# Edits to a minibinder against a bacterial EFTu/EF1A domain protein

The target was a bacterial translation elongation factor EFTu/EF1A C-terminal domain-containing protein.

Target sequence: MIRIIASIRLYKDGRRTPFYSGYRPLFDFIEETKTSGQITLLDREAFYPGDEGVVEIAFLIRRALGDNFSEGTKFTFGEGRKHVGEGEVKEILELE

Starting binder sequence: MIEVVAIKVTFEPEGNSFYKATIRVTLDGRTFRKVIRVPADDDNDEEIQRHVNLAWDLSERLR

Predicted structure:
């Protein structure tokens, strides 16, 4: 499992409702392949449409994030095929 | 012991009306697939999220 700190933005019209810690959207780090990750909120209980903030994201394995994954990597995330937000990697906490 | 080490999803068009969503769960060198058909005009995919959540729950139970 690898954990990162990321700055994210939830599009105003991406979701109709907020999300909470444990949210498991699909992340676009590798072209044409989405990877599941789990978001944990750090400074709030709910993340509303239009919000921006810093969160922790857990992935099961580093390899799923591609060879070019690093601090500063930009990504989108979503539900199914729909992108609901975007973000940027700020810190990589563990490489296991 | 078998451990879930990756959960990946890809989408491919299937005709004009559907996309084929393939959910791949990797368990220590083996990959298992679940295929779900999603209407092309529906970009909210609760069924895909349900399978993703099940794979995460399996990962937690196997740890």
């Amino acid at each position: 499992m690898i954990r990162i700190i990321a700055s994210i933005r939830l599009y105003k019209d991406g979701r109709r409702t907020p999300f909470y810690s444990g949210y498991r959207p699909l992340f676009d780090f590798i072209e044409e392949t989405k990877t599941s990750g789990q978001i944990t909120l750090l400074d709030r209980e709910a993340f509303y449409p239009g919000d921006e903030g810093v969160v922790e994201i857990a992935f099961l394995i580093r390899r799923a994030l591609g060879d070019n994954f690093s601090e500063g990597t930009k990504f989108t995330f979503g539900e199914g095929r729909k992108h609901v937000g975007e973000g940027e990697v700020k810190e990589i906490l563990e490489l296991e | 012991m078998i451990e879930v080490v990756a959960i990946k999803v890809t989408f491919e068009p299937e005709g004009n009306s559907f996309y084929k969503a393939t959910i791949r769960v990797t368990l220590d060198g083996r990959t298992f697939r679940k295929v779900i058909r999603v209407p092309a005009d529906d970009d909210n995919d609760e069924e895909i999220q349900r399978h993703v959540n099940l794979a995460w729950d399996l990962s937690e139970r196997l740890r």

All structures and effects on binding were computed, not measured, and would have to be confirmed by experiment.

## The binder's helix and strands around the target's loops

In trial 1, Q49->L in the binder's helix was predicted to weaken binding relative to the starting design. Q49 had hydrogen-bonded to the backbone of target R24, which a leucine side chain cannot do. That loss was a plausible cause, although the variant could not be placed reliably on the target.

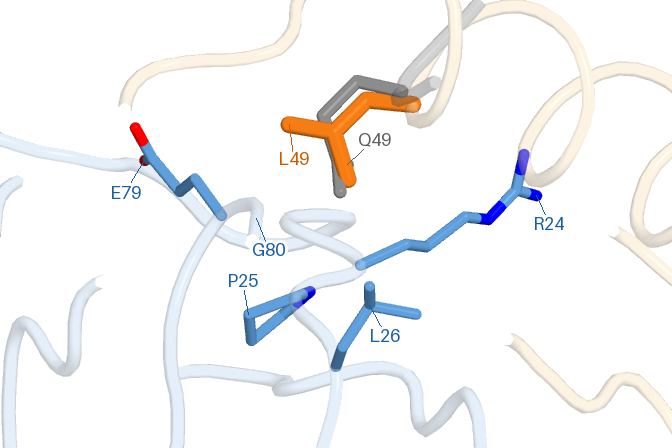
Q49->L with target R24, P25, L26, E79 and G80, showing the old side chain in gray, the new one in orange and target residues in blue. The close-ups each come from a single predicted structure, whose polar contacts are dashed; the text counts only contacts that most of the models share.

Trial 2, Y19->Q in the second strand, came out behind in the prediction. The tyrosine had rested against target R81, and the variant's contacts were uncertain. An aromatic ring offers arginine a broad, flat surface that glutamine probably could not replace.

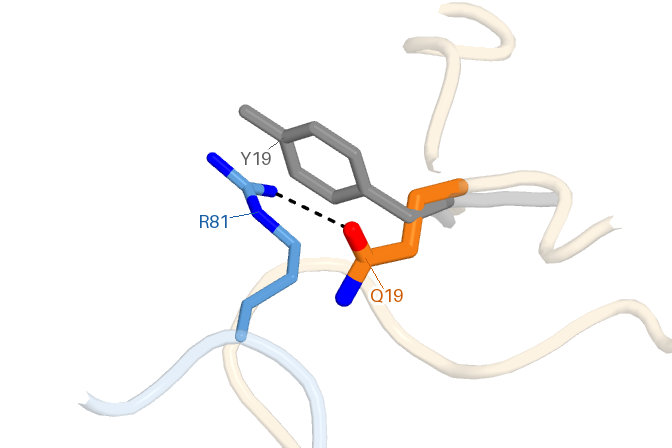
Y19->Q beside target R81.

With F11->V in the first strand, trial 3, predicted affinity decreased. F11 had lain against target K34, G80 and R81. No dependable complex emerged, but valine may have been too short to cover the glycine backbone and the hydrocarbon stems of the basic residues.

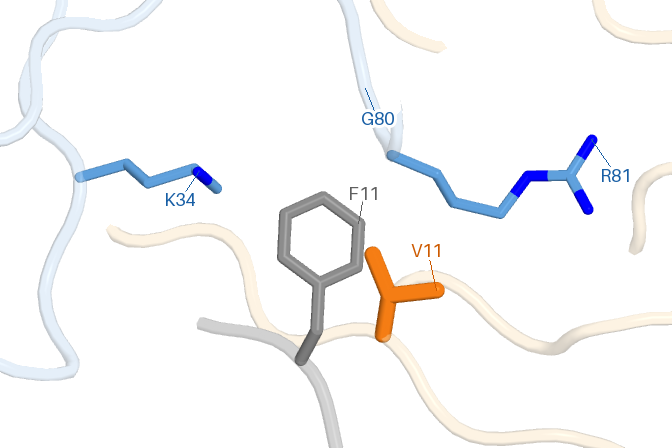
F11->V with target K34, G80 and R81.

Trial 4 introduced I48->F in the helix and was expected to reduce affinity. I48 had only grazed target L26 and G80. The larger, rigid ring may not have fitted there, though its position remained unresolved.

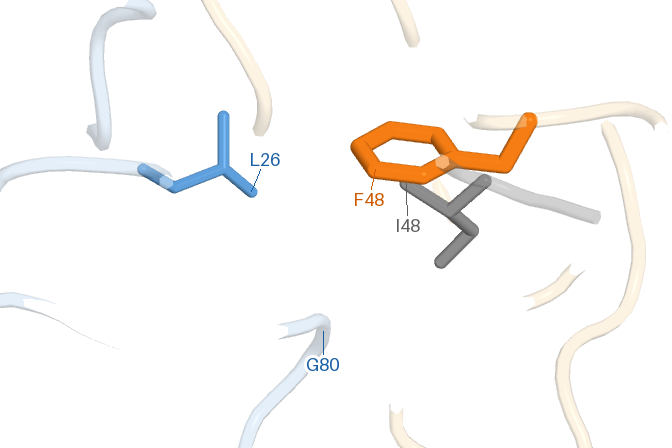
I48->F near target L26 and G80.

In trial 5, A6->G + N53->Q, the modelled interface deteriorated. A6 in the first strand had brushed target L60 and I61, while N53 in the helix had hydrogen-bonded to target R24. Glycine may have loosened the strand, or the longer amide may have misaligned the bond. The variant had no reliable placement, and neither edit was tested alone.

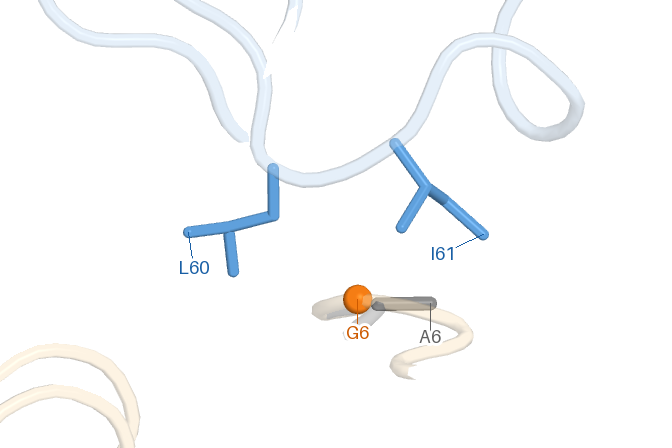
A6->G near target L60 and I61.

Trial 6 combined F11->S + Y19->T, and predicted affinity decreased sharply. Small hydroxyl-bearing side chains replaced both rings that had met target R81, and no convincing binding arrangement was found. Together with trials 2 and 3, this suggested that the region favored broad aromatic surfaces. The starting design remained the running best.

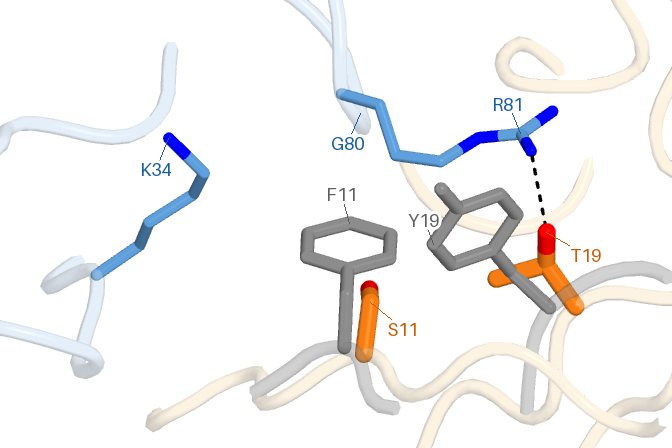
F11->S + Y19->T with target K34, G80 and R81.

## The loop before the helix

Trial 7, D45->S, was predicted to strengthen binding and became the running best. D45 had made only glancing contact with target G80, and S45 had no consistent partner. The gains appeared nearby: binder D43 formed a backbone-to-backbone hydrogen bond and a salt bridge with target R81, and binder N44 settled against target E79. Removing a negative charge from this acidic loop may have let it sit more favorably.

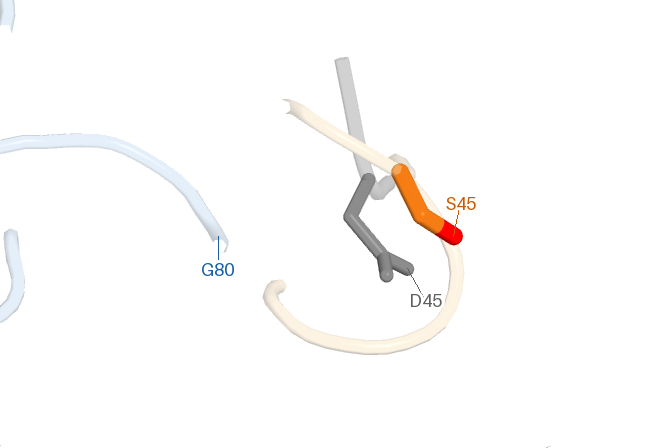
D45->S near target G80.

## The N-terminus and first strand

In trial 8, V4->D, just before the first strand, came out behind the running best in the prediction. V4 had lightly touched target L60, whereas D4 lay against target I61 and formed a salt bridge with target R63. Binder K8 also reached target A64. These added contacts did not explain the decline.

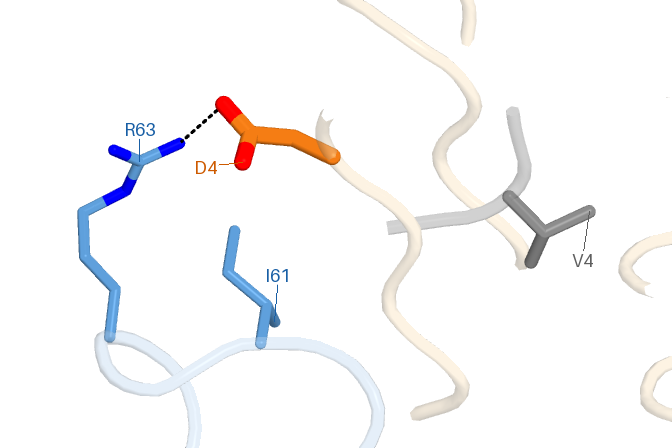
V4->D with target I61 and R63, the old binder superimposed on the new pose.

Trial 9, V5->Y + I7->L in the first strand, was expected to reduce affinity. V5 had skimmed target L60 and I61, and Y5 packed against I61. I7 had paired its backbone with target S36 and leaned on S36 and L60. L7 kept only the S36 packing and made a backbone hydrogen bond to target T35 instead. Binder A6, N53 and W56 gained contacts with target I61, R24 and A58, respectively, while binder N44 lost target K82. This trial alone could not assign the decline to either edit.

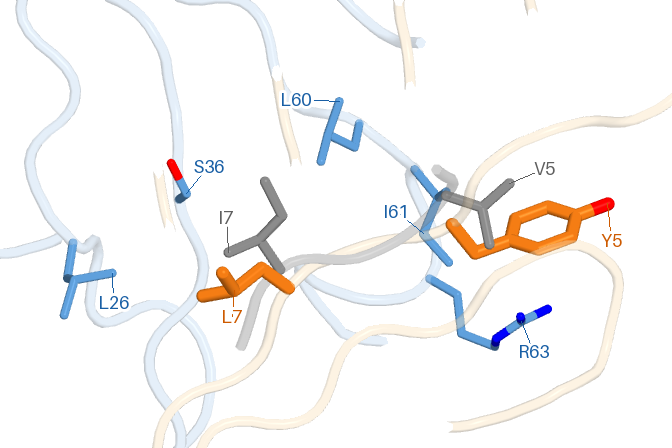
V5->Y + I7->L with target L26, S36, L60, I61 and R63.

I7->L alone, in trial 10, left predicted affinity about the same and was not carried forward. A backbone hydrogen bond to target T35 replaced the contacts with S36 and L60. Binder F11 gained target L26, and binder V52 and N53 gained target R24, but the binder's loop lost the D43 bonds to target R81 and the N44 contact with target K82. These shifts may have cancelled out. The result implicated V5->Y, alone or in combination, in the previous decline.

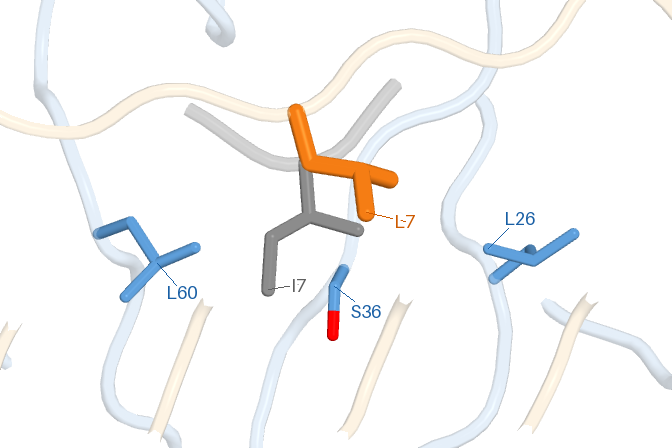
I7->L with target L26, S36 and L60.

## The C-terminus and helix face

Trial 11, R63->V at the binder's C-terminus, was predicted to weaken binding. The arginine had rested on target M1, while valine made no lasting contact, possibly because it lacked the reach.

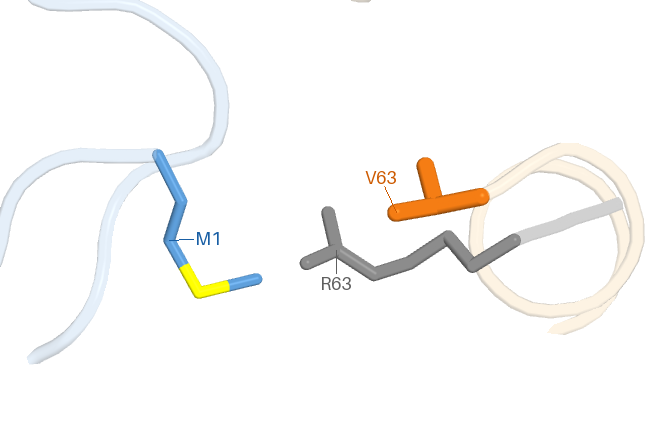
Binder R63->V near target M1.

The modelled interface deteriorated with N53->M in trial 12. In the running best, this helix residue had only brushed target R24. Methionine packed against that arginine, and binder V4 and I48 gained contacts with target I61 and G80, respectively. The extra packing did not account for the outcome, though a short polar side chain may have suited the charged surroundings better.

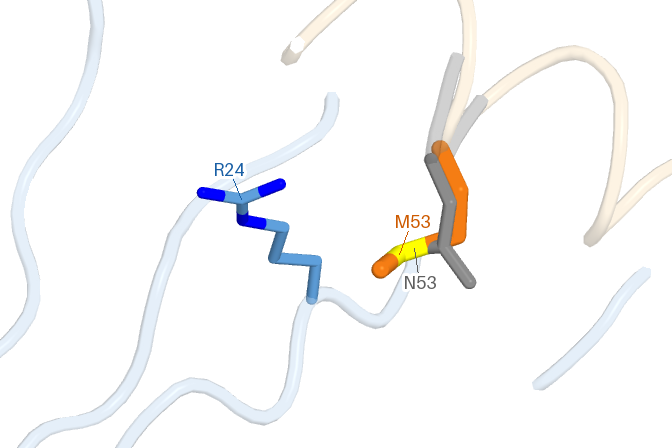
N53->M beside target R24.

## The strand and helix around target R24, L26 and L60

Trial 13, V9->F + W56->G, came out far behind in the prediction. V9 in the first strand had packed against target L26 and paired its backbone with target K34. W56 in the helix had covered target R24, S36, G37, Q38 and L60 and hydrogen-bonded to S36. The variant could not be positioned with confidence. Loss of the broad indole, a helix loosened by glycine and crowding at position 9 were all possible causes.

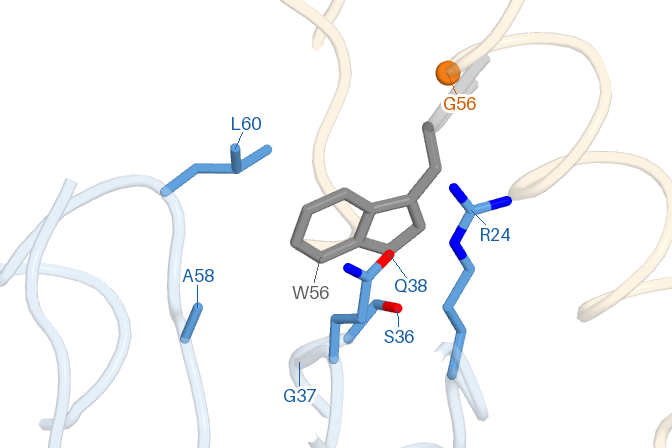
W56->G with target R24, S36, G37, Q38, A58 and L60, the variant superimposed on the earlier design's pose.

In trial 14, V9->Y + V52->H was expected to reduce affinity greatly. V52 in the helix had lightly touched target R24, L26 and S36, so both edits put larger, more polar rings at positions facing the hydrophobic L26. Either might have crowded that site, but the new contacts were uncertain.

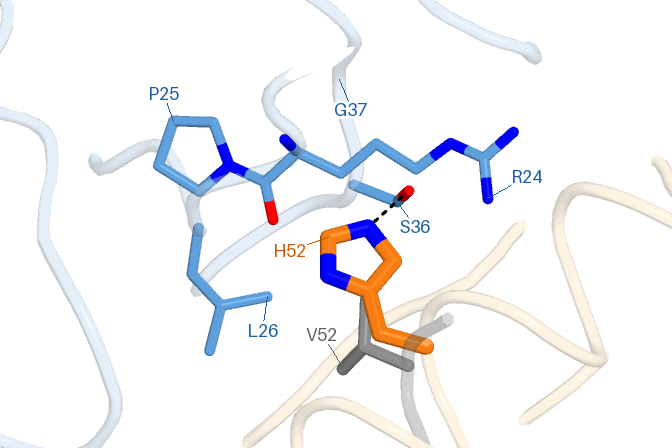
V52->H with target R24, P25, L26, S36 and G37.

Trial 15 tested V9->K alone, and predicted affinity decreased steeply. No trustworthy arrangement replaced the valine's contacts with target L26 and K34. A long, positively charged side chain was probably ill suited to a site beside a leucine and near target K34 and R81.

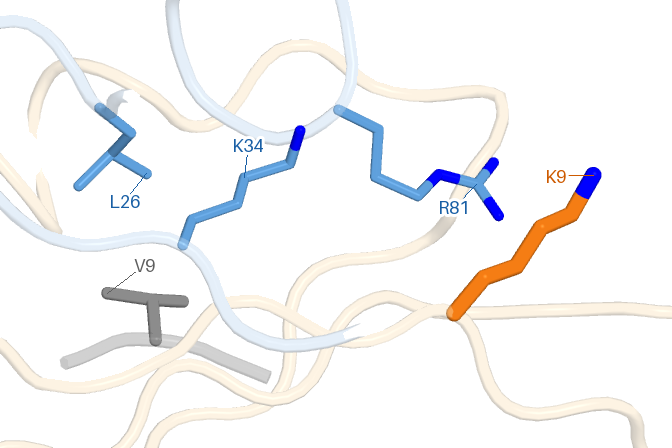
V9->K with target L26, K34 and R81, the variant superimposed on the earlier design's pose.

With V5->S in the first strand, trial 16, the modelled interface improved, and the edit joined D45->S in the running best. Serine grazed target L60 and I61 just as valine had, so the contacts offered no explanation. A small polar residue may have suited this peripheral position, consistent with the decline when tyrosine was present.

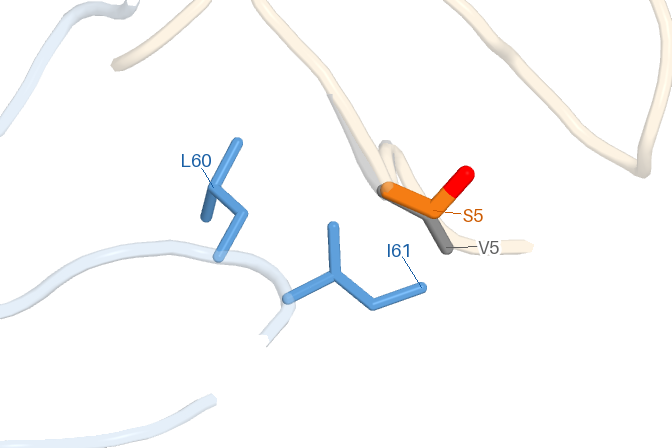
V5->S near target L60 and I61.

Trial 17, V9->A + N44->R, was expected to enhance affinity, and both edits were carried forward. A9 preserved the packing against target L26 and the backbone pairing with target K34. In the binder's loop, N44 had lain against target E79 and K82. R44 kept the K82 contact and formed a salt bridge with E79, despite approaching the like charge of target R15. Binder I48 also settled onto target G80. The salt bridge or a closer fit permitted by alanine could have helped, but neither edit was isolated.

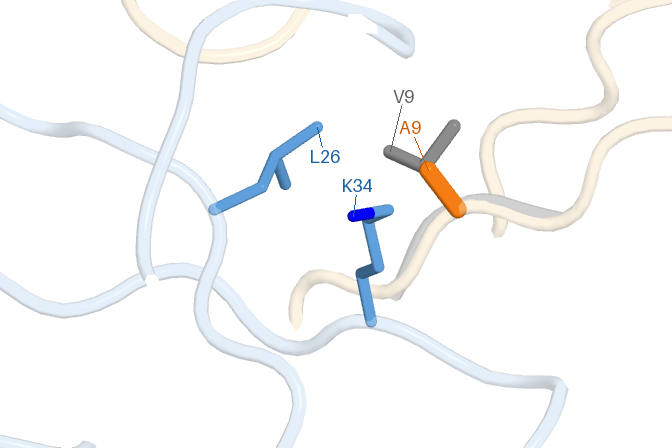
V9->A with target L26 and K34.

In trial 18, D57->W in the helix was predicted to weaken binding severely and was not kept. D57 had formed a salt bridge with target R24, which the tryptophan scarcely contacted. A bulky neutral ring apparently could not substitute for the charge pairing.

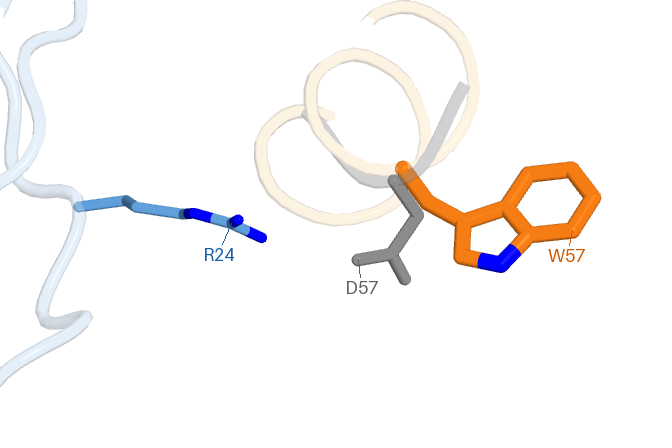
D57->W beside target R24.

## The whole interface

The overall best design came from trial 17 and carried V5->S + V9->A + N44->R + D45->S. It came out far ahead of the starting design in the prediction, with a confidently modelled interface.

Final binder sequence: MIEVSAIKATFEPEGNSFYKATIRVTLDGRTFRKVIRVPADDDRSEEIQRHVNLAWDLSERLR

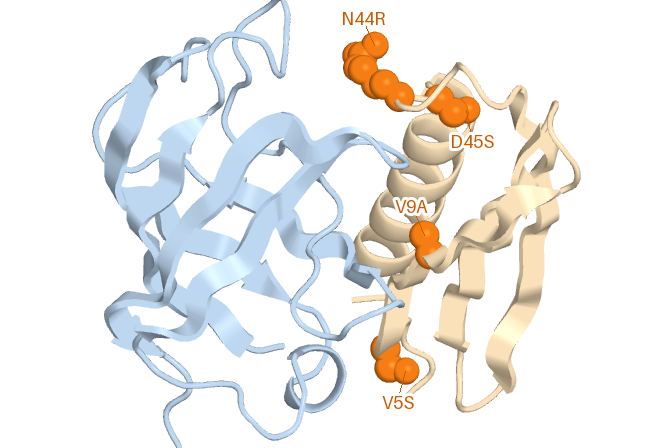
The final complex, with the target in pale blue, the binder in pale orange and side chains that differ from the start as orange spheres.

The predictions favored a binder strand paired with the backbone of target S36 and K34 through positions 7 and 9. Position 7 accepted isoleucine or leucine. Position 9 did best with a small nonpolar side chain against target L26, and every variant with lysine or an aromatic ring there fell far behind, although the rings came with other edits. Aromatic residues were instead favored at binder positions 11 and 19, against target R81.

On the binder's helix, the favored design kept W56 across target S36 to Q38 and L60, and surrounded target R24 with polar Q49 and N53 and acidic D57 and E60. W56 was changed only in a paired edit, and E60 was never varied. In the binder's loop, the favored combination was D43 opposite target R81, R44 opposite target E79, and serine at 45. Serine was also preferred at binder position 5.

The predictions argued against hydrophobic replacements for binder Q49, N53 and D57, a bulky ring at 48, aspartate at 4 and valine at 63. Added contacts alone did not reliably increase predicted affinity.